Shaping a nanobody against archaeal prefoldin subunit beta

The target is the beta subunit of archaeal prefoldin, a chaperone that holds unfolded proteins. The site lies along two of its helices and extends onto the C-terminal tail.

Target sequence: MKEISPQLQNQIAQYQQLQQQLQVLASQRVQLEAKLREIEGTLEELGKVADGTPIYKSIGMLLVRQDDREGLRNELEEHKETLTIRVKSLQKQEKSLSERYEQLGEKIQQALGGGPTAPSGG

Starting nanobody: DVQLVESGGGVVQPGGSLRLSCVASGYTVSRLDFGWYRQAPGKEREKVAHIINSDIIYYADSAKGRFTISRDESKNTVYLQMNSLRPEDTAAYYCRAWAPSIFRFYWGQGTLVTVSS

Computed backbone of the complex, before any changes:
């Protein structure tokens, strides 16, 4: 409709980039959260197994016996802590990018001729 | 064009709960992102929460742990579940929708929430 300046075209491209970055971060966080739930479930089930019960770890198509039960528990706990930190880091990045996404979207809307304002603001 | 209608406001005692609803109707271009905002008397409107792509959720520090935003795409409805309400949560609550493909924002008319003993 109106001519779009080179600066506005760049802002629209940046907006699309932010949208893609948000999608990537959210996908990564969801994957890590699913892995966290899996580890938490594994730790819970491990606590129910009687001492001396053979435990096997699946490595591809192989089942490998885990003779050091306490070592396995410690490994799982360490992995859980690492993933927890990564999830929190992704959440902070998502918050920051969401704020920039909204701010840039508002700037683009204003540059394109404005949109509806808040009901009380007119 | 899109119209937003909020409901679920009312008077509640401190510690109580309310569930706000916002129904979007009209032309749906592609995808709407949603946010909840509030404005207390004499104060500027502030964001409370938003939901982007159904899975990118933000809460203001004042809302974290107490409020939950969610949506039901089958009913074109977004919700704000508010628990452990405090007197400072007293405000008019507004639904905002954002259509990123056409860079348009839409506002609801608001629903009043009063938290008092």
């Amino acid at each position: 409709m109106k001519e779009i300046s080179p600066q506005l075209q760049n802002q629209i491209a940046q907006y699309q980039q932010l949208q893609q970055q948000l999608q990537v971060l959210a996908s990564q966080r969801v994957q890590l959260e699913a892995k966290l739930r899996e580890i938490e479930g594994t730790l819970e089930e491990l606590g129910k197994v009687a001492d001396g019960t053979p435990i096997y770890k699946s490595i591809g198509m192989l089942l490998v016996r885990q003779d050091d039960r306490e070592g396995l528990r410690n490994e799982l706990e360490e992995h859980k802590e690492t993933l927890t930190i990564r999830v929190k880091s992704l959440q902070k990045q998502e918050k920051s990018l969401s704020e920039r996404y909204e701010q840039l979207g508002e700037k683009i809307q204003q540059a394109l001729g404005g949109g509806p304002t808040a009901p009380s603001g007119g | 064009d899109v119209q937003l209608v909020e409901s679920g406001g009312g008077v509640v005692q401190p510690g109580g709960s309310l569930r706000l609803s916002c129904v979007a109707s009209g032309y749906t271009v592609s995808r709407l992102d949603f946010g909840w905002y509030r404005q207390a008397p004499g104060k500027e409107r502030e964001k409370v929460a938003h939901i982007i792509n159904s899975d990118i959720i933000y809460y203001a520090d004042s809302a974290k742990g107490r409020f939950t935003i969610s949506r039901d795409e089958s009913k074109n409805t977004v919700y704000l579940q508010m628990n452990s309400l405090r007197p400072e949560d007293t405000a008019a609550y507004y639904c905002r929708a954002w259509a990123p493909s056409i860079f348009r924002f839409y506002w609801g008319q608001g629903t009043l929430v009063t938290v008092s003993s």

All structures and binding outcomes here are computed, and none has been measured. Residues are numbered sequentially along each chain, not by an antibody scheme. Each mutant is compared with its parent, the best design so far, and the parent stays the same unless a replacement is said to be kept.

What does D55E do in the binder's CDR2 loop, where Asp55 makes a backbone hydrogen bond to target Arg29?

Prediction: Binding is about the same. Glu55 retains that bond and adds one to target Gln23, with no evident benefit.

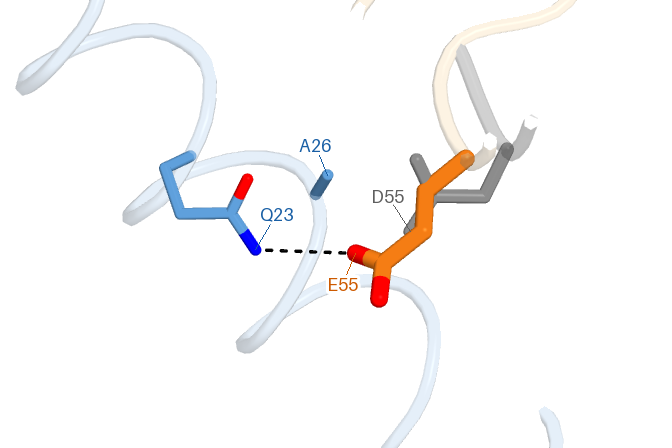
D55E beside target Gln23 and Ala26, with the old side chain gray, the new one orange and target residues blue. Dashes in these pictures mark polar contacts in a single prediction; the text goes by what most predictions agree on, which may be fewer bonds.

Binder Phe103, in CDR3, rests against target Ile12, Tyr15, Ile108 and Leu112. What follows from F103Q?

Prediction: The replacement is predicted to weaken binding. The mutant cannot be placed reliably on the target, but a polar amide probably suits this hydrophobic patch poorly.

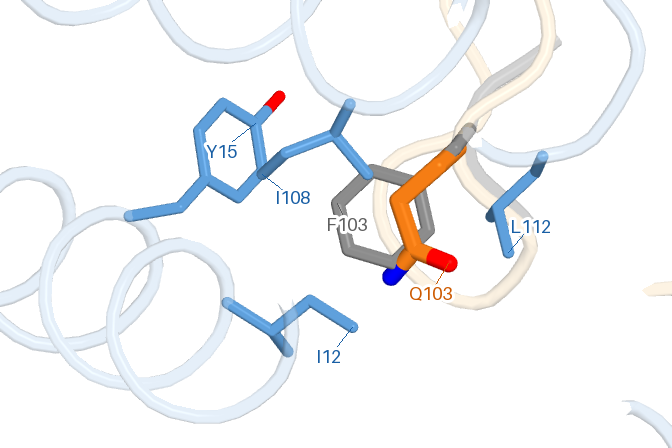
F103Q with target Ile12, Tyr15, Ile108 and Leu112.

How does R96M fare, given that Arg96 in the binder's CDR3 forms salt bridges with target Glu102 and Glu106?

Prediction: Predicted binding is weaker. The modelled complex is too uncertain to read, though neutral methionine cannot form those bridges, which may explain the loss.

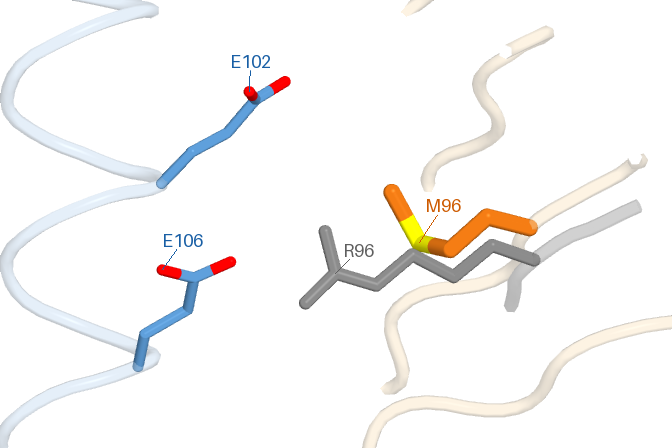
R96M with target Glu102 and Glu106.

In the binder's CDR1, Asp33 hydrogen bonds to target Tyr101. What is the effect of D33E?

Prediction: Predicted binding is stronger, and D33E is kept. Glu33 holds the hydrogen bond and also lies against the tyrosine, probably thanks to its extra methylene. Other shifts may contribute: binder His50 engages target Glu102 in place of binder Tyr37 and Arg96, and binder Arg45 meets target Pro119.

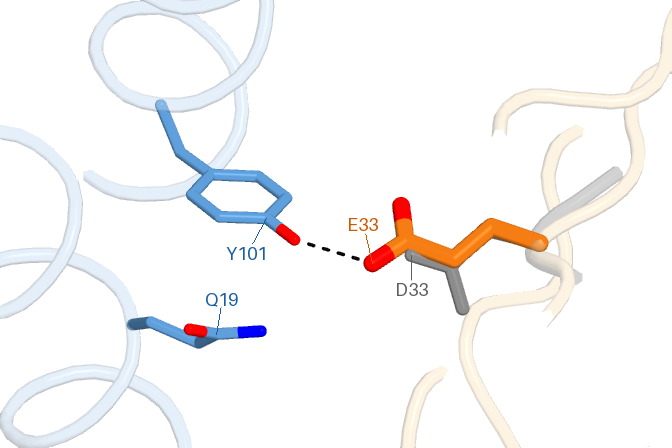
D33E with target Gln19 and Tyr101.

Binder Glu33 now bonds to and leans on target Tyr101, while Pro100 in CDR3 touches target Tyr15. What happens with E33L/P100H?

Prediction: The pair is predicted to weaken binding greatly. Leu33 contacts target Tyr101 and Glu102 without the hydrogen bond, and His100 only grazes Tyr15. Either loss could be responsible.

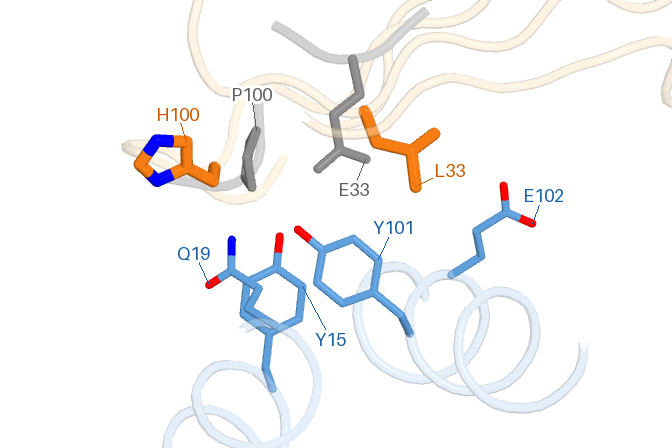
E33L/P100H with target Tyr15, Gln19, Tyr101 and Glu102.

What comes of D55R, a charge reversal where binder Asp55 touches target Val30 and has its backbone bond to target Arg29?

Prediction: Predicted binding hardly moves. Arg55 preserves the backbone bond and settles against target Ser27, hydrogen bonding to it. Charge seems to matter little at this position.

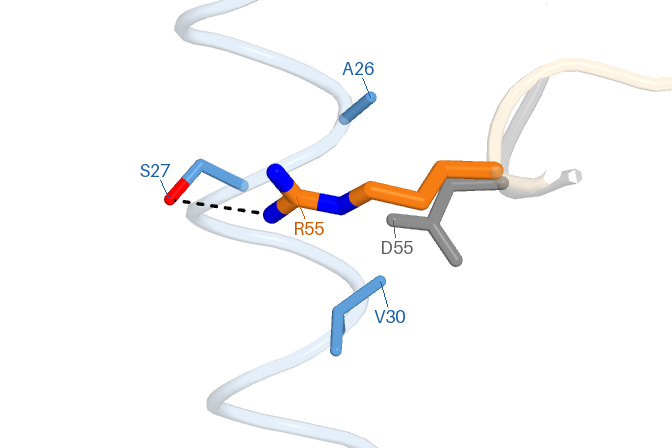
D55R with target Ala26, Ser27 and Val30.

Binder Glu33 holds target Tyr101, and binder Phe103 covers the hydrophobic patch. How does E33P/F103L compare?

Prediction: Predicted binding is much weaker, and no dependable arrangement of the complex emerges. Proline cannot supply the side-chain hydrogen bond and leucine lacks the aromatic ring, but their effects cannot be separated here.

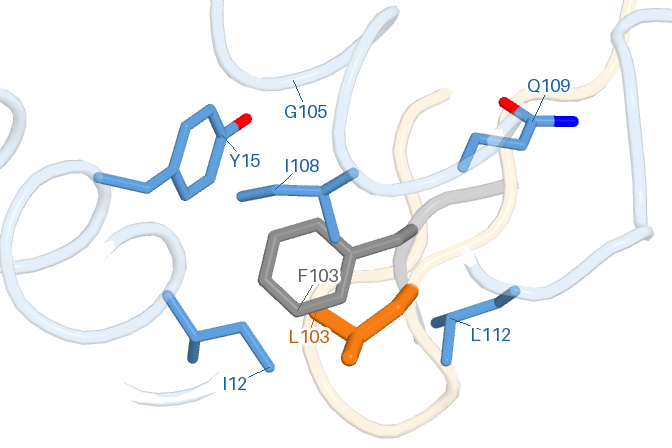
F103L with target Ile12, Tyr15, Gly105, Ile108, Gln109 and Leu112.

Tyr58 in the binder's CDR2 lies against target Glu94 and Ser98 and hydrogen bonds to Glu94. What does removing its hydroxyl with Y58F do?

Prediction: This is predicted to strengthen binding, and Y58F is kept. Phe58 gives up the hydrogen bond but contacts target Lys95 as well as Glu94 and Ser98. The ring may now sit better along the carbon portions of these polar side chains.

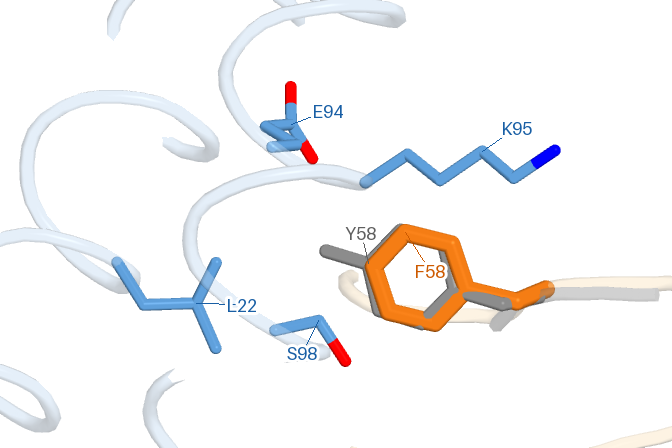
Y58F with target Leu22, Glu94, Lys95 and Ser98.

Binder Asp55 meets target Arg29 and Val30, while Phe105 in CDR3 rests on target Glu106, Gln109 and Pro116. What results from D55I/F105A?

Prediction: Predicted binding is stronger, so both replacements are kept. Ile55 retains the backbone bond and nestles against target Ala26 and Val30. Ala105 scarcely reaches Gln109, and binder Arg96 loses its salt bridge to target Glu106. A better hydrophobic match at position 55 is plausible, but neither replacement is tested alone.

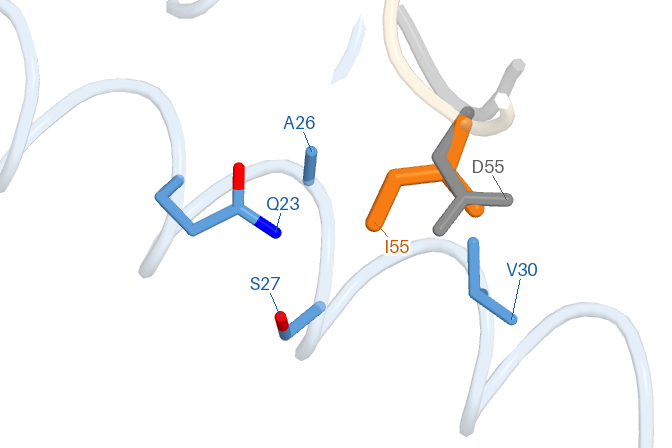
D55I with target Gln23, Ala26, Ser27 and Val30.

In this parent, binder Phe103 touches target Ile12, Tyr15, Ile108, Gln109 and Leu112. How does F103M fare?

Prediction: Methionine is predicted to weaken binding. It still reaches Tyr15, Ile108 and Leu112 but misses Ile12 and Gln109, suggesting that a flexible chain covers the patch less well than a ring. Binder Lys64 also comes near the like-charged target Lys95.

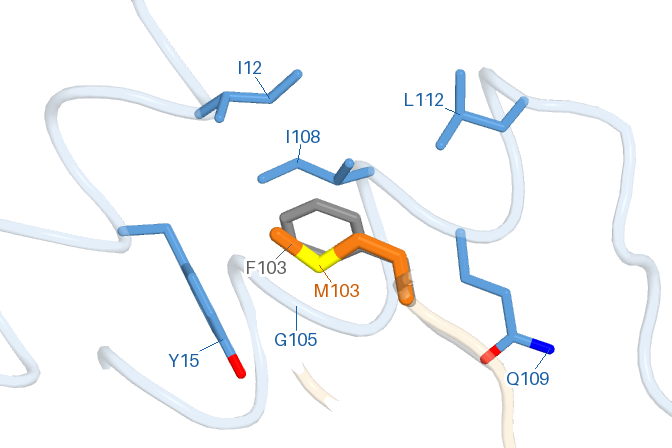
F103M with target Ile12, Tyr15, Gly105, Ile108, Gln109 and Leu112.

What if E33D shortens binder Glu33, which both hydrogen bonds to and presses on target Tyr101?

Prediction: Predicted binding is weaker. Asp33 makes the bond without the packing, and in CDR2, Ile55 parts from target Val30 and Ile56 from target Gln23. This agrees with the earlier comparison and suggests that glutamate's length matters.

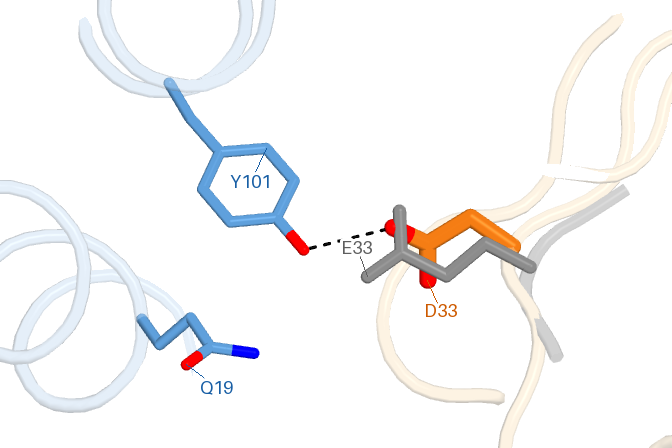
E33D with target Gln19 and Tyr101.

Binder Ile55 sits on target Ala26 and Val30, and binder Phe58 on target Glu94, Lys95 and Ser98. What does I55P/F58T do?

Prediction: Together they are predicted to weaken binding. Pro55 retains Ala26 and the backbone bond but loses Val30, while Thr58 only brushes target Ser98 and Glu102. Hydrogen bonds from binder His50 to target Glu102 and binder Asn53 to target Gln23 also disappear. Reduced packing at either position could be the cause.

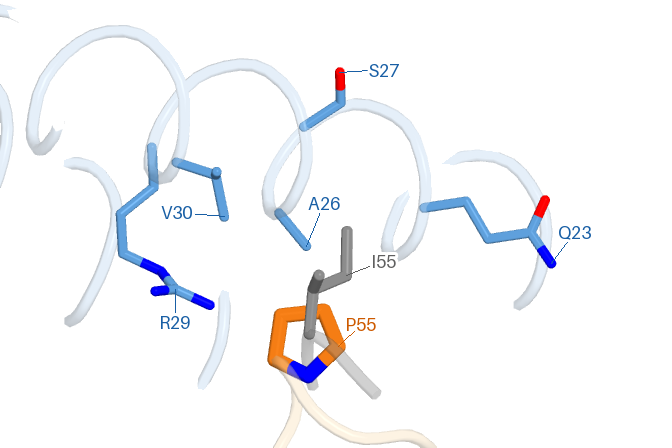
I55P with target Gln23, Ala26, Ser27, Arg29 and Val30.

What is the effect of F103I, where the binder's ring spans the patch between the target's helices?

Prediction: Predicted binding is far weaker. Ile103 touches target Ile12, Tyr15, Gly105, Ile108 and Gln109 but misses Leu112. The contacts alone do not explain so large a drop; a short, branched side chain may simply be a poor shape for this surface.

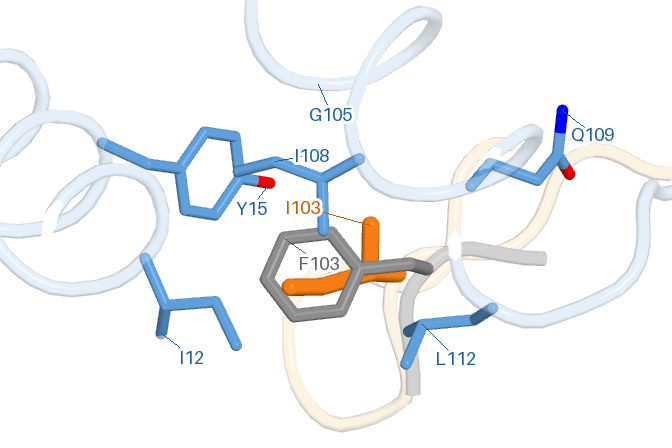
F103I with target Ile12, Tyr15, Gly105, Ile108, Gln109 and Leu112.

Asn53 in the binder's CDR2 hydrogen bonds to target Gln23. What follows from N53S?

Prediction: Predicted binding is essentially unchanged. Ser53 has only a glancing contact with Gln23, and binder Ile56 loses touch with it too, so that target residue appears to contribute little.

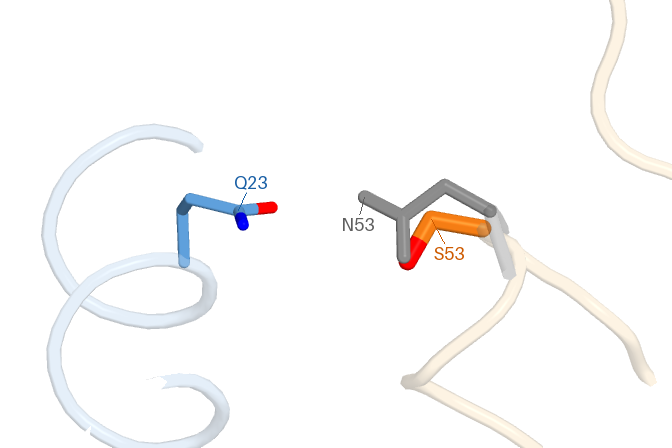
N53S with target Gln23.

Also in CDR2, Ile52 leans on target Tyr101, and Ile56 on target Leu22, Gln23 and Ala26. How does I52A/I56R compare?

Prediction: Predicted binding stays level with the parent's. Ala52 makes no lasting contact, Arg56 lies along Leu22 and Gln23, and binder His50 loses its bond to target Glu102. The arginine's long stem and a new contact between binder Ile55 and target Ser27 may offset the losses.

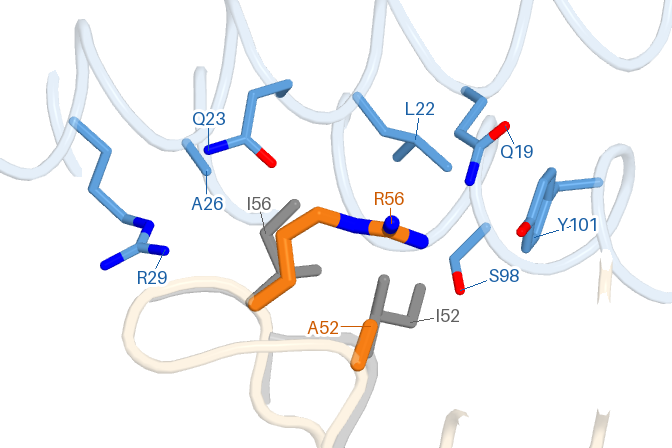
I52A/I56R with target Leu22, Gln23, Ala26 and Tyr101 among the residues drawn.

What happens with P100A, where binder Pro100 rests against target Tyr15?

Prediction: Little changes in predicted binding. Ala100 touches the same tyrosine, so a small nonpolar side chain seems sufficient without proline's rigidity.

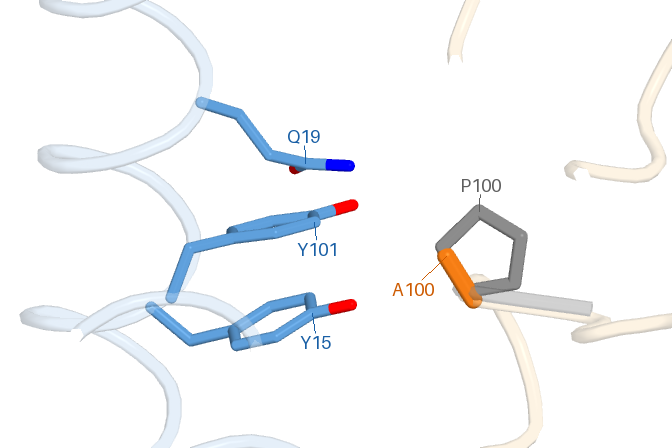
P100A with target Tyr15, Gln19 and Tyr101.

What does F103Q do in the present parent, whose Phe103 contacts target Ile12, Tyr15, Ile108, Gln109 and Leu112?

Prediction: It is predicted to weaken binding sharply. Gln103 reaches Ile12, Ile108 and Leu112 but loses Tyr15 and Gln109, and binder Phe58, Trp98 and Pro100 each give up some packing, though Trp98 gains some on target Tyr15. Placing an amide against nonpolar side chains is probably costly.

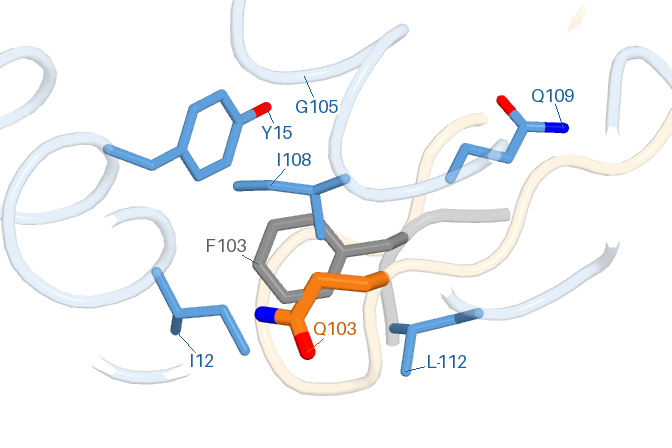
F103Q with target Ile12, Tyr15, Gly105, Ile108, Gln109 and Leu112.

Binder Phe58 lies across target Glu94, Lys95 and Ser98. What comes of F58H?

Prediction: Predicted binding is about the same. His58 rests on Glu94 and Lys95 and hydrogen bonds to Glu94 and Ser98. A ring that reaches Lys95 may matter more here than hydrogen bonding does.

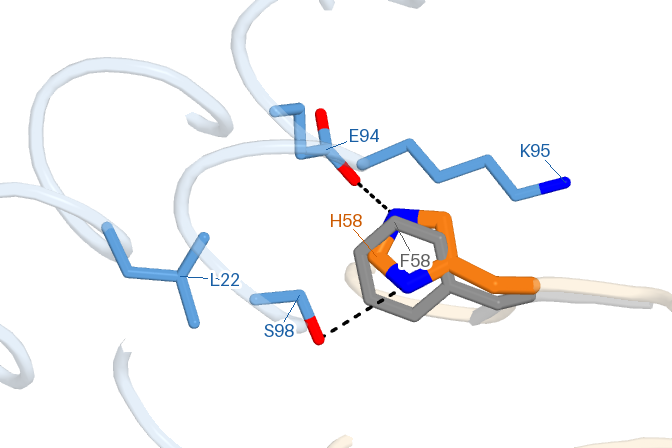
F58H with target Leu22, Glu94, Lys95 and Ser98.

The best design overall carries D33E/D55I/Y58F/F105A. Its predicted binding is much stronger than that of the starting nanobody, and its interface is modelled with confidence.

Final nanobody: DVQLVESGGGVVQPGGSLRLSCVASGYTVSRLEFGWYRQAPGKEREKVAHIINSIIIFYADSAKGRFTISRDESKNTVYLQMNSLRPEDTAAYYCRAWAPSIFRAYWGQGTLVTVSS

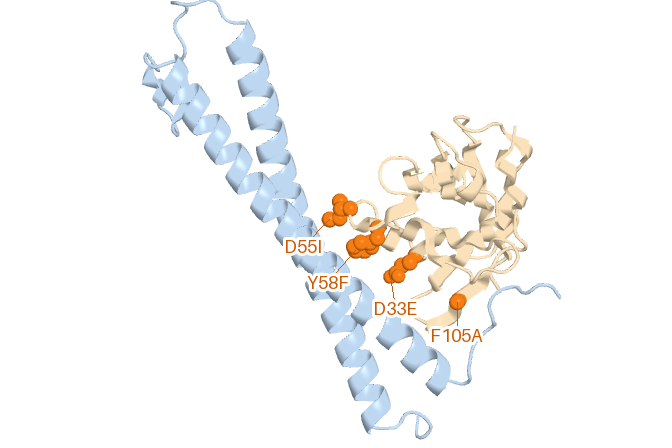
The final complex, with the target pale blue, the binder pale orange and the side chains of D33E/D55I/Y58F/F105A as orange spheres.

Against this target, the predictions most clearly favor phenylalanine at binder position 103, covering target Ile12, Tyr15, Ile108 and Leu112 across both helices. At position 33 they favor glutamate, long enough both to hydrogen bond to target Tyr101 and to lie against it. Position 58 suits a phenylalanine or histidine ring along target Glu94 and Lys95. Isoleucine at 55, facing target Ala26 and Val30, is favored in combination with alanine at 105, and position 100 accepts proline or alanine beside target Tyr15.

The predictions argue against methionine, isoleucine or glutamine at binder position 103 and aspartate at 33, and against the pairs E33L/P100H, E33P/F103L and I55P/F58T. They also disfavor R96M in the starting design, although that arginine's salt bridges are absent from the final one. Extra hydrogen bonds from CDR2 to target Gln23, Ser27 or Glu94 bring no predicted gain, which suggests that close packing along the helices deserves attention first.